Side-chain swaps in a minibinder for a bacterial SCP orthologue domain

The target is a bacterial SCP orthologue domain-containing protein from Actinomycetaceae, and the sequence used here may be a single domain of it.

Target sequence: MEAIRAYVRGNELSAATRTLATRFALEEFASRHPGKSVEIRIPWVGAVQAVAGPVHTRGTPANVVEMDAETWLALVTGKPTDGQITMSGTRADLSGYLPLFGPVSELPSEE

The starting binder, a helical miniprotein of 89 residues: SALSELSKSEKKALVKELIKESDYRKEFYPDVSPEALADKYSSEEQLENMIQVLKERKGKEKLKELAKAFEENGYPKIAEAILEQARAN

Structure prediction before any mutation:
Amino acid sequence: MEAIRAYVRGNELSAATRTLATRFALEEFASRHPGKSVEIRIPWVGAVQAVAGPVHTRGTPANVVEMDAETWLALVTGKPTDGQITMSGTRADLSGYLPLFGPVSELPSEE
Amino acid sequence: SALSELSKSEKKALVKELIKESDYRKEFYPDVSPEALADKYSSEEQLENMIQVLKERKGKEKLKELAKAFEENGYPKIAEAILEQARAN
């Protein structure tokens, strides 16, 4: 959670903090939207399966969404992004499940 | 940063070596060659993330070992980029 707060404040994240924030948001998304119909992939960093719905054979999600960590963090915090999102499948649109974190309501004031 | 100074071909060469240190390709891209992955996933951010994940799993000494190999094979800019990332926190 601290890494998400740093991102929302506009702080430049080290690679360590960025990967931590990315993984935290992936696990939070999967926790809020349990299922195996969509796989969200952040290349080299991690992946989760989420969202109720149909799957192919066991362990094979019907939909795959890929993006960079910066794009993912922008989406989960409700920030605008020009980042590329690669979608495969008819239900790979995550817009109805995002953001995860509100910019004002999720942050304590910094004094 | 030293990563931002690398050419596209240098970034791809680095990705291809880093793939050998990870199970990520086997797990998520089993039907995609290392060359094809390097063509697609070799941005500066992605390289920072790959090196960070390798540091977490195998430590700074593995990164120093890779940097030494690149320097010995005539890629001092790649070696410096790895070492710069190994020092970052």

The site centres on a target loop bearing Pro43 and Trp44. Neighbouring strands supply Arg41 and Glu66, a helix presents Ala15, Ala16, Arg18, Thr19 and Arg23, and another helix begins around Asp68, Ala69 and Glu70. All structures and binding changes here are computational predictions, not observations. Each variant carries one or more swaps in the binder and is compared with the reference, the best design so far.

The first swap is Gln52→Val, where the glutamine in the binder's fourth helix rests against target Ala15 and Ala16. Set against the starting design, this variant is a stronger predicted binder and becomes the reference. Valine keeps both alanines and adds target Thr19, probably because a compact nonpolar side chain suits this methyl-rich patch.

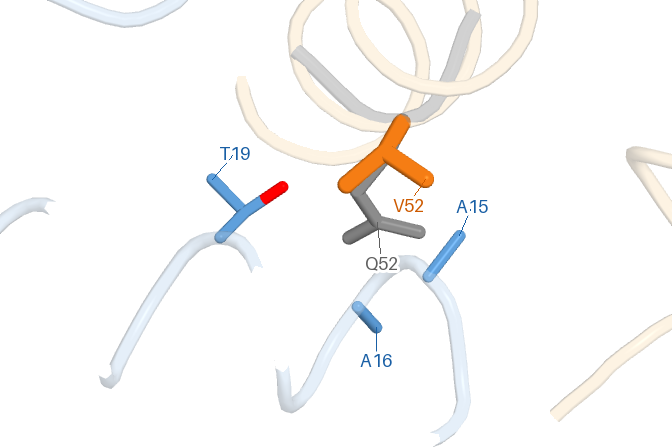
Gln52→Val, with the old side chain gray, the new one orange, and target Ala15, Ala16 and Thr19 blue. In every panel, a dashed line is a polar contact in that particular model; the text counts only contacts that most of the models share.

In Glu45→Asp/Met50→Ile, the methionine touches target Trp44, while the glutamate lies against target Arg18, Asp68 and Ala69 and hydrogen-bonds to the backbone of Ala69 and Glu70. Predicted binding is down. Ile50 still meets the tryptophan, but Asp45 only grazes Arg18, suggesting that the shorter acid cannot reach the backbone.

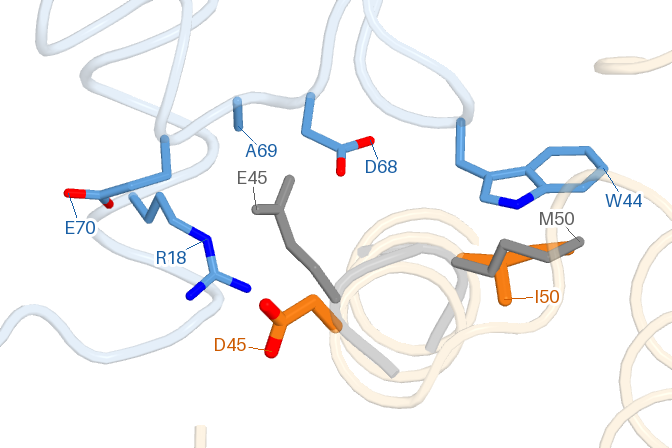
Glu45→Asp/Met50→Ile with target Arg18, Trp44, Asp68, Ala69 and Glu70.

Ser9→Glu/Pro30→Lys changes two residues with no lasting hold on the target. With these swaps introduced, computed affinity holds about steady, and the reference stays. Neither new side chain engages the target, which may be why the charges matter little.

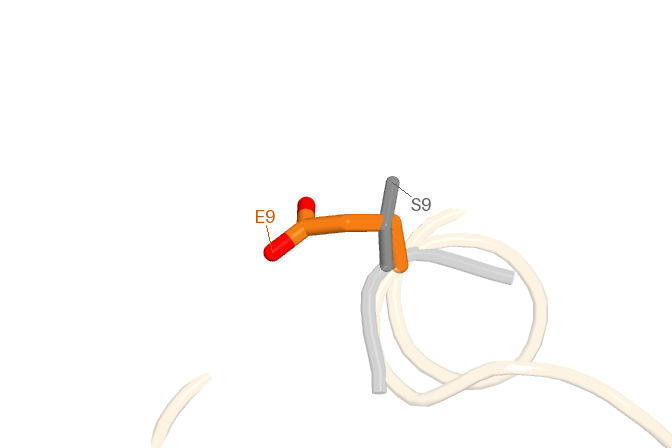
Ser9→Glu, with no target residue near enough to draw.

Glu45→Gln/Val52→Glu alters the backbone-bonding glutamate and the valine on the alanine patch. The model expects diminished binding. Gln45 bonds to target Glu70 but no longer to Ala69, and Glu52 loses target Thr19. Either loss could contribute.

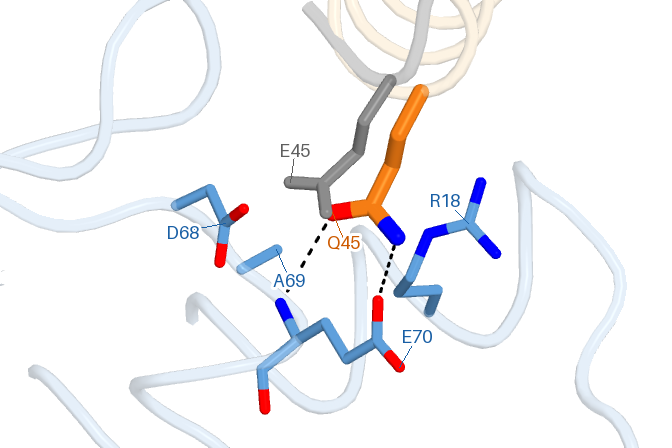
Glu45→Gln beside target Arg18, Asp68, Ala69 and Glu70.

Tyr24→Asp/Glu48→Tyr replaces a tyrosine that covers target Pro43 and Trp44 and bonds to the backbone of Ile42 and Gly46, plus a glutamate salt-bridged to target Arg18. Computationally, this variant compares very unfavorably with the reference. The model cannot place it reliably, perhaps because ring packing and a charge pair vanish together.

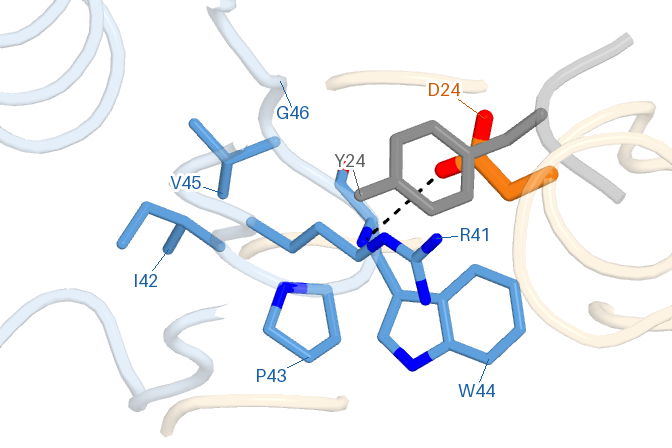
Tyr24→Asp beside the target stretch from Arg41 to Gly46.

In Ala36→Glu/Asn49→Ser, the alanine has no regular partner, while the asparagine bonds to target Arg18 and touches Val45. Grafting the pair onto the reference improves its predicted grip, and both swaps are kept. Ser49 retains the Arg18 bond but leaves Val45, and the backbones of binder Phe28 and Glu45 gain bonds to target Arg41 and Arg18, respectively. The smaller serine may let the binder settle better, though neither swap is tested alone.

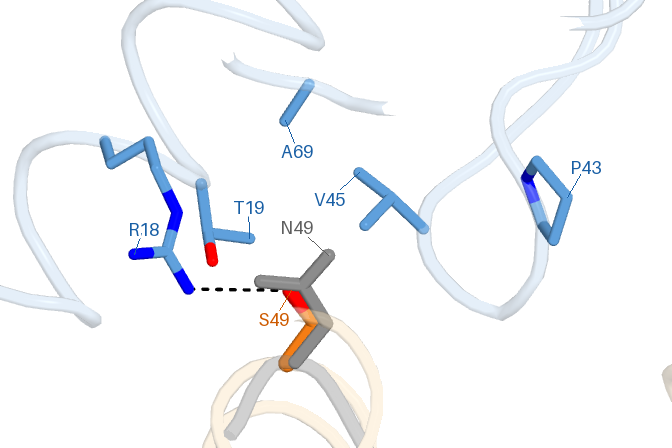
Asn49→Ser among target Arg18, Thr19, Pro43, Val45 and Ala69.

Glu45→Val acts alone on the glutamate that bonds to the target backbone at Ala69 and Glu70. The variant is a weaker predicted binder. Valine touches target Asp68 and Glu70, but its side chain cannot hydrogen-bond, a likely cause. Binder Ser49 also loses its bond to target Arg18.

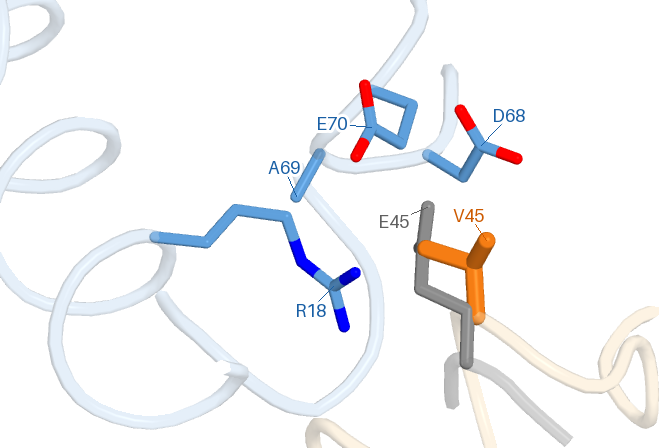
Glu45→Val with target Arg18, Asp68, Ala69 and Glu70.

Phe28→Pro/Tyr29→Gly exchanges two rings: the phenylalanine lies on target Glu39, Arg41 and Ala47, and the tyrosine touches Arg41 and bonds to Glu66. Modelled binding is sharply down. No dependable bound arrangement emerges. Besides removing packing surface, proline and glycine may disturb the end of the binder's second helix.

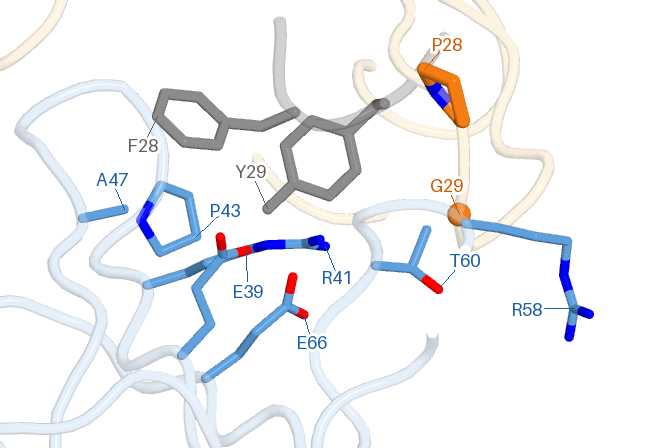
Phe28→Pro/Tyr29→Gly laid onto the earlier design's pose, near target Glu39, Arg41, Ala47 and Glu66.

Glu45→Gln now comes by itself, putting an amide where the acid meets the target backbone. Predicted affinity falls. Gln45 merely rests against target Arg18, and binder Ser49 loses its bond to that arginine. Since glutamine has about the same reach, the charged carboxylate itself seems to matter.

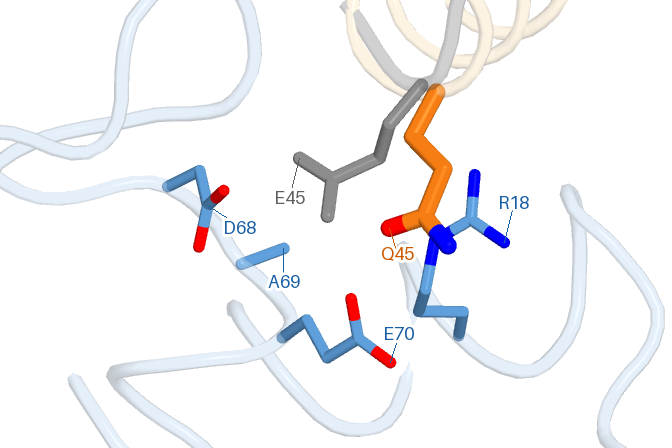
Glu45→Gln near target Arg18, Asp68, Ala69 and Glu70.

Tyr41→Phe/Glu45→Asn changes the same glutamate and a tyrosine that sits on target Pro43 and Trp44 and bonds to Glu66. The model expects reduced binding. Phe41 keeps the packing but lacks the hydroxyl for that bond, while Asn45 bonds to target Glu70 without holding the backbone there. Both polar losses are plausible causes.

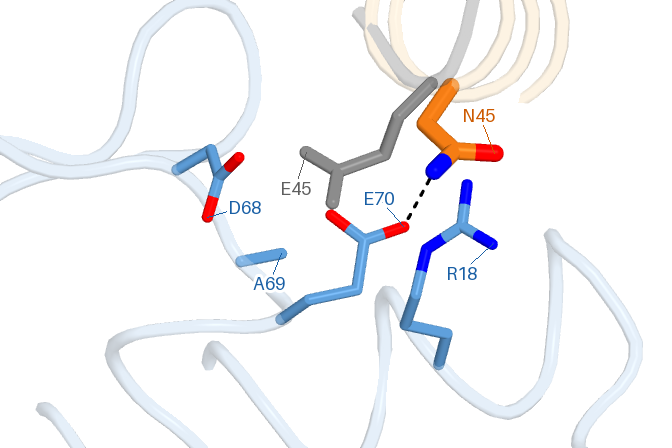
Glu45→Asn with target Arg18, Asp68, Ala69 and Glu70.

Ile19→Lys/Gln46→Phe involves two residues that lean on target Trp44. Computationally, the variant binds far less favorably than the reference. With no trustworthy complex to inspect, one can only suspect that lysine puts charge into a greasy pocket or that phenylalanine crowds it.

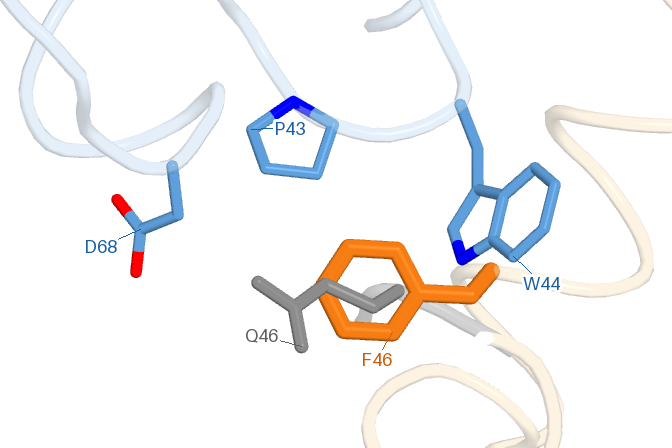
Gln46→Phe beside target Pro43, Trp44 and Asp68.

Val53→Ala trims a residue that only brushes target Arg23 and Trp44. The swap loosens the predicted grip. Alanine brushes the same pair, so direct contacts do not explain the result. Binder Tyr29 and Ser49 lose target Arg41 and Arg18, respectively, hinting that valine supports the surrounding interface.

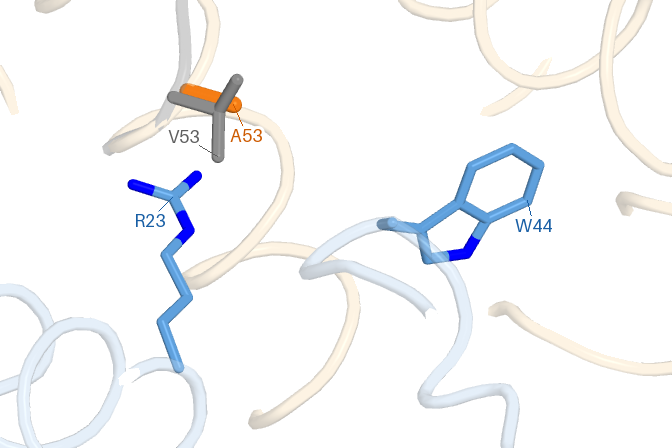
Val53→Ala with target Arg23 and Trp44.

Tyr24→Lys/Tyr41→Phe replaces both tyrosines that lie on target Pro43 and Trp44. This is a much weaker predicted binder. Lys24 touches only Trp44, with no bonds to the target backbone, and Phe41 drops the bond to target Glu66. A flexible lysine is probably a poor substitute for a hydroxyl-tipped ring, although its share is not isolated.

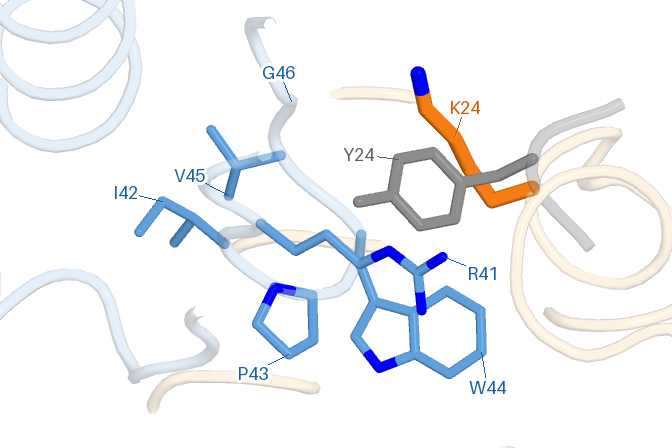
Tyr24→Lys along target residues Arg41 to Gly46.

Tyr29→Gly/Glu56→Ile changes the tyrosine on target Arg41 and Glu66, and a glutamate salt-bridged to target Arg23. Predicted binding is far down, and the model finds no convincing placement. Both variants containing Gly29 behave this way, which casts suspicion on the glycine, but each carries a second swap.

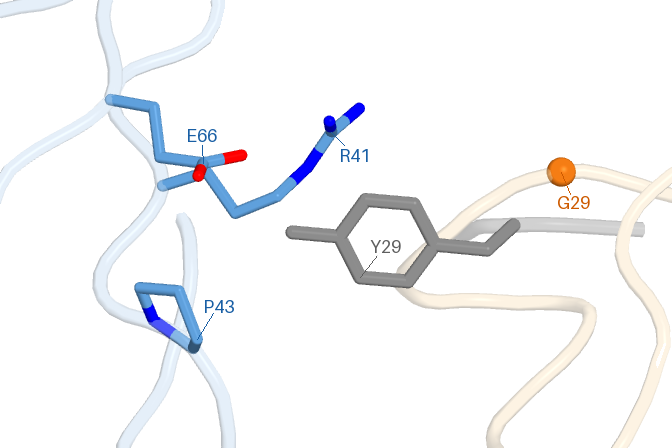
Tyr29→Gly near target Arg41, Pro43 and Glu66.

Tyr24→Leu/Tyr29→Phe takes up the tyrosines that bond to the backbone flanking the target loop and to target Glu66. Computed affinity falls. Those bonds disappear: Leu24 touches only target Trp44, and Phe29 shifts onto Pro43 and Trp44, with binder Phe28 also moving toward the loop. Nonpolar contact apparently cannot replace the positioning that the hydroxyls provide.

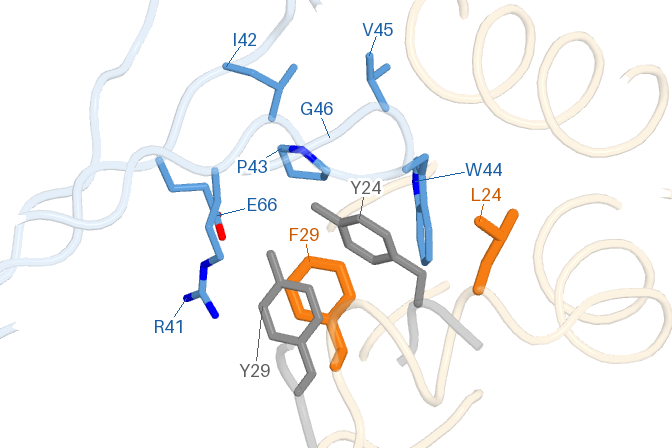
Tyr24→Leu/Tyr29→Phe with target Arg41 through Gly46 and Glu66.

In Glu48→Ala/Val52→Glu, the old glutamate pairs with target Arg18 and touches Ala15, and the valine covers Ala15, Ala16 and Thr19. The model expects greatly diminished binding. Ala48 has no salt bridge, and Glu52 again misses Thr19, so the hold on this target helix probably suffers from both.

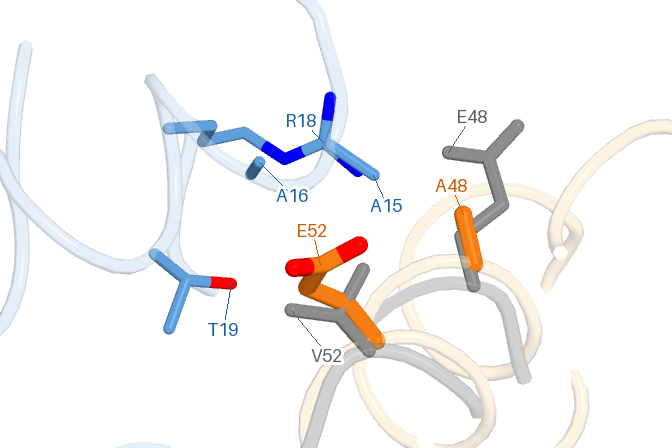
Glu48→Ala/Val52→Glu facing target Ala15, Ala16, Arg18 and Thr19.

Ala2→Leu/Ala88→Glu changes residues near the binder's two ends, neither in sustained contact with the target. Computationally, the variant binds more favorably than the reference and takes its place. The new residues also stay off the target, so the contacts offer no explanation.

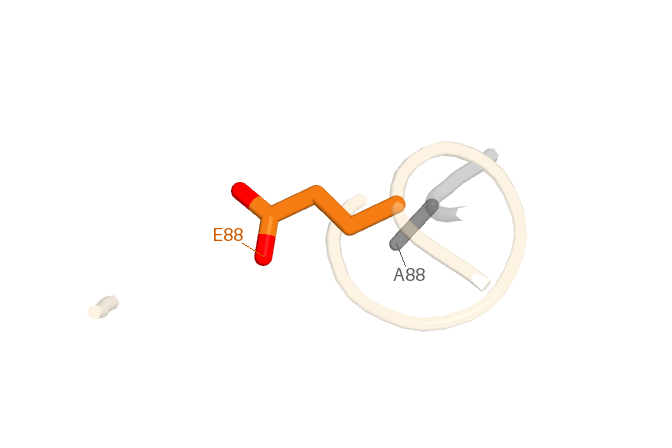
Ala88→Glu, with no target residue close enough to show.

Glu45→Asp/Glu88→Asp shortens the backbone-bonding glutamate and the newly added one outside the interface. Grafting these onto the reference greatly loosens its predicted grip. Asp45 stays on target Arg18 but loses Asp68, Ala69 and Glu70, and binder Ser49 releases Arg18. Short reach is again the likely problem, though Asp88 may contribute.

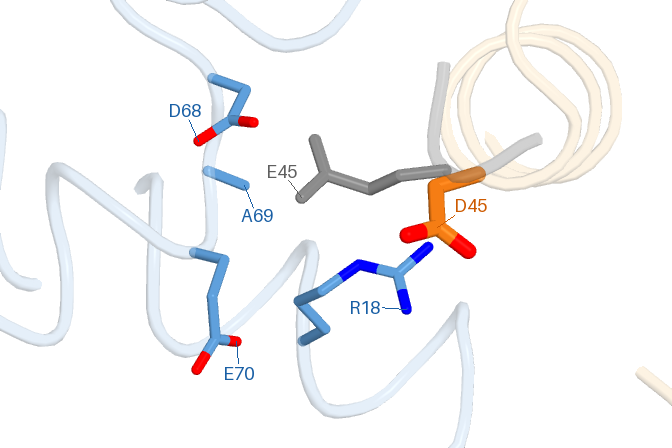
Glu45→Asp beside target Arg18, Asp68, Ala69 and Glu70.

The best design overall carries Ala2→Leu/Ala36→Glu/Asn49→Ser/Gln52→Val/Ala88→Glu. It is predicted to bind far better than the start, with a confidently modelled interface.

Final sequence: SLLSELSKSEKKALVKELIKESDYRKEFYPDVSPEELADKYSSEEQLESMIVVLKERKGKEKLKELAKAFEENGYPKIAEAILEQAREN

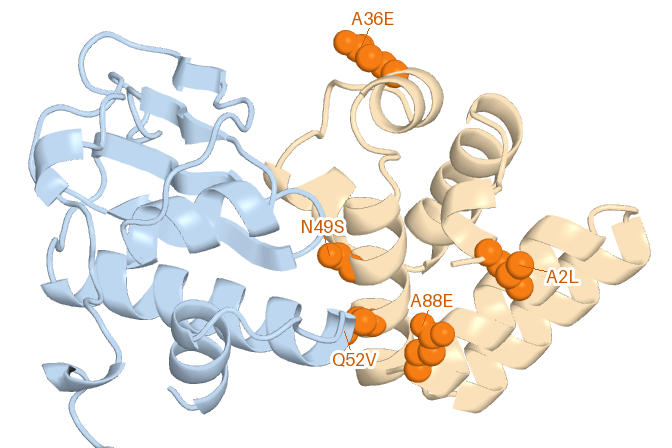
The final complex, with the target pale blue, the binder pale orange and side chains that differ from the start as orange spheres.

The predictions favor a binder that surrounds target Trp44 with uncharged, mostly nonpolar side chains, here Ile19, Tyr24, Leu37, Tyr41, Gln46 and Met50, while its Phe28 and Tyr29 cover the adjoining strands. Tyrosine appears to suit binder positions 24, 29 and 41 by combining packing with hydrogen bonding, although that evidence comes from paired swaps.

The clearest preference is for glutamate at binder position 45, which reaches the target backbone at Ala69 and Glu70 despite the acids nearby. Every variant with aspartate, glutamine, asparagine or valine there is predicted to bind less well. Along the same binder helix, the model favors valine at 52 and 53, a small polar residue at 49, and acids at 48 and 56 facing target Arg18 and Arg23. It disfavors variants that put charge beside target Trp44 or on the alanine patch, or that trade the binder's interface rings for proline and glycine.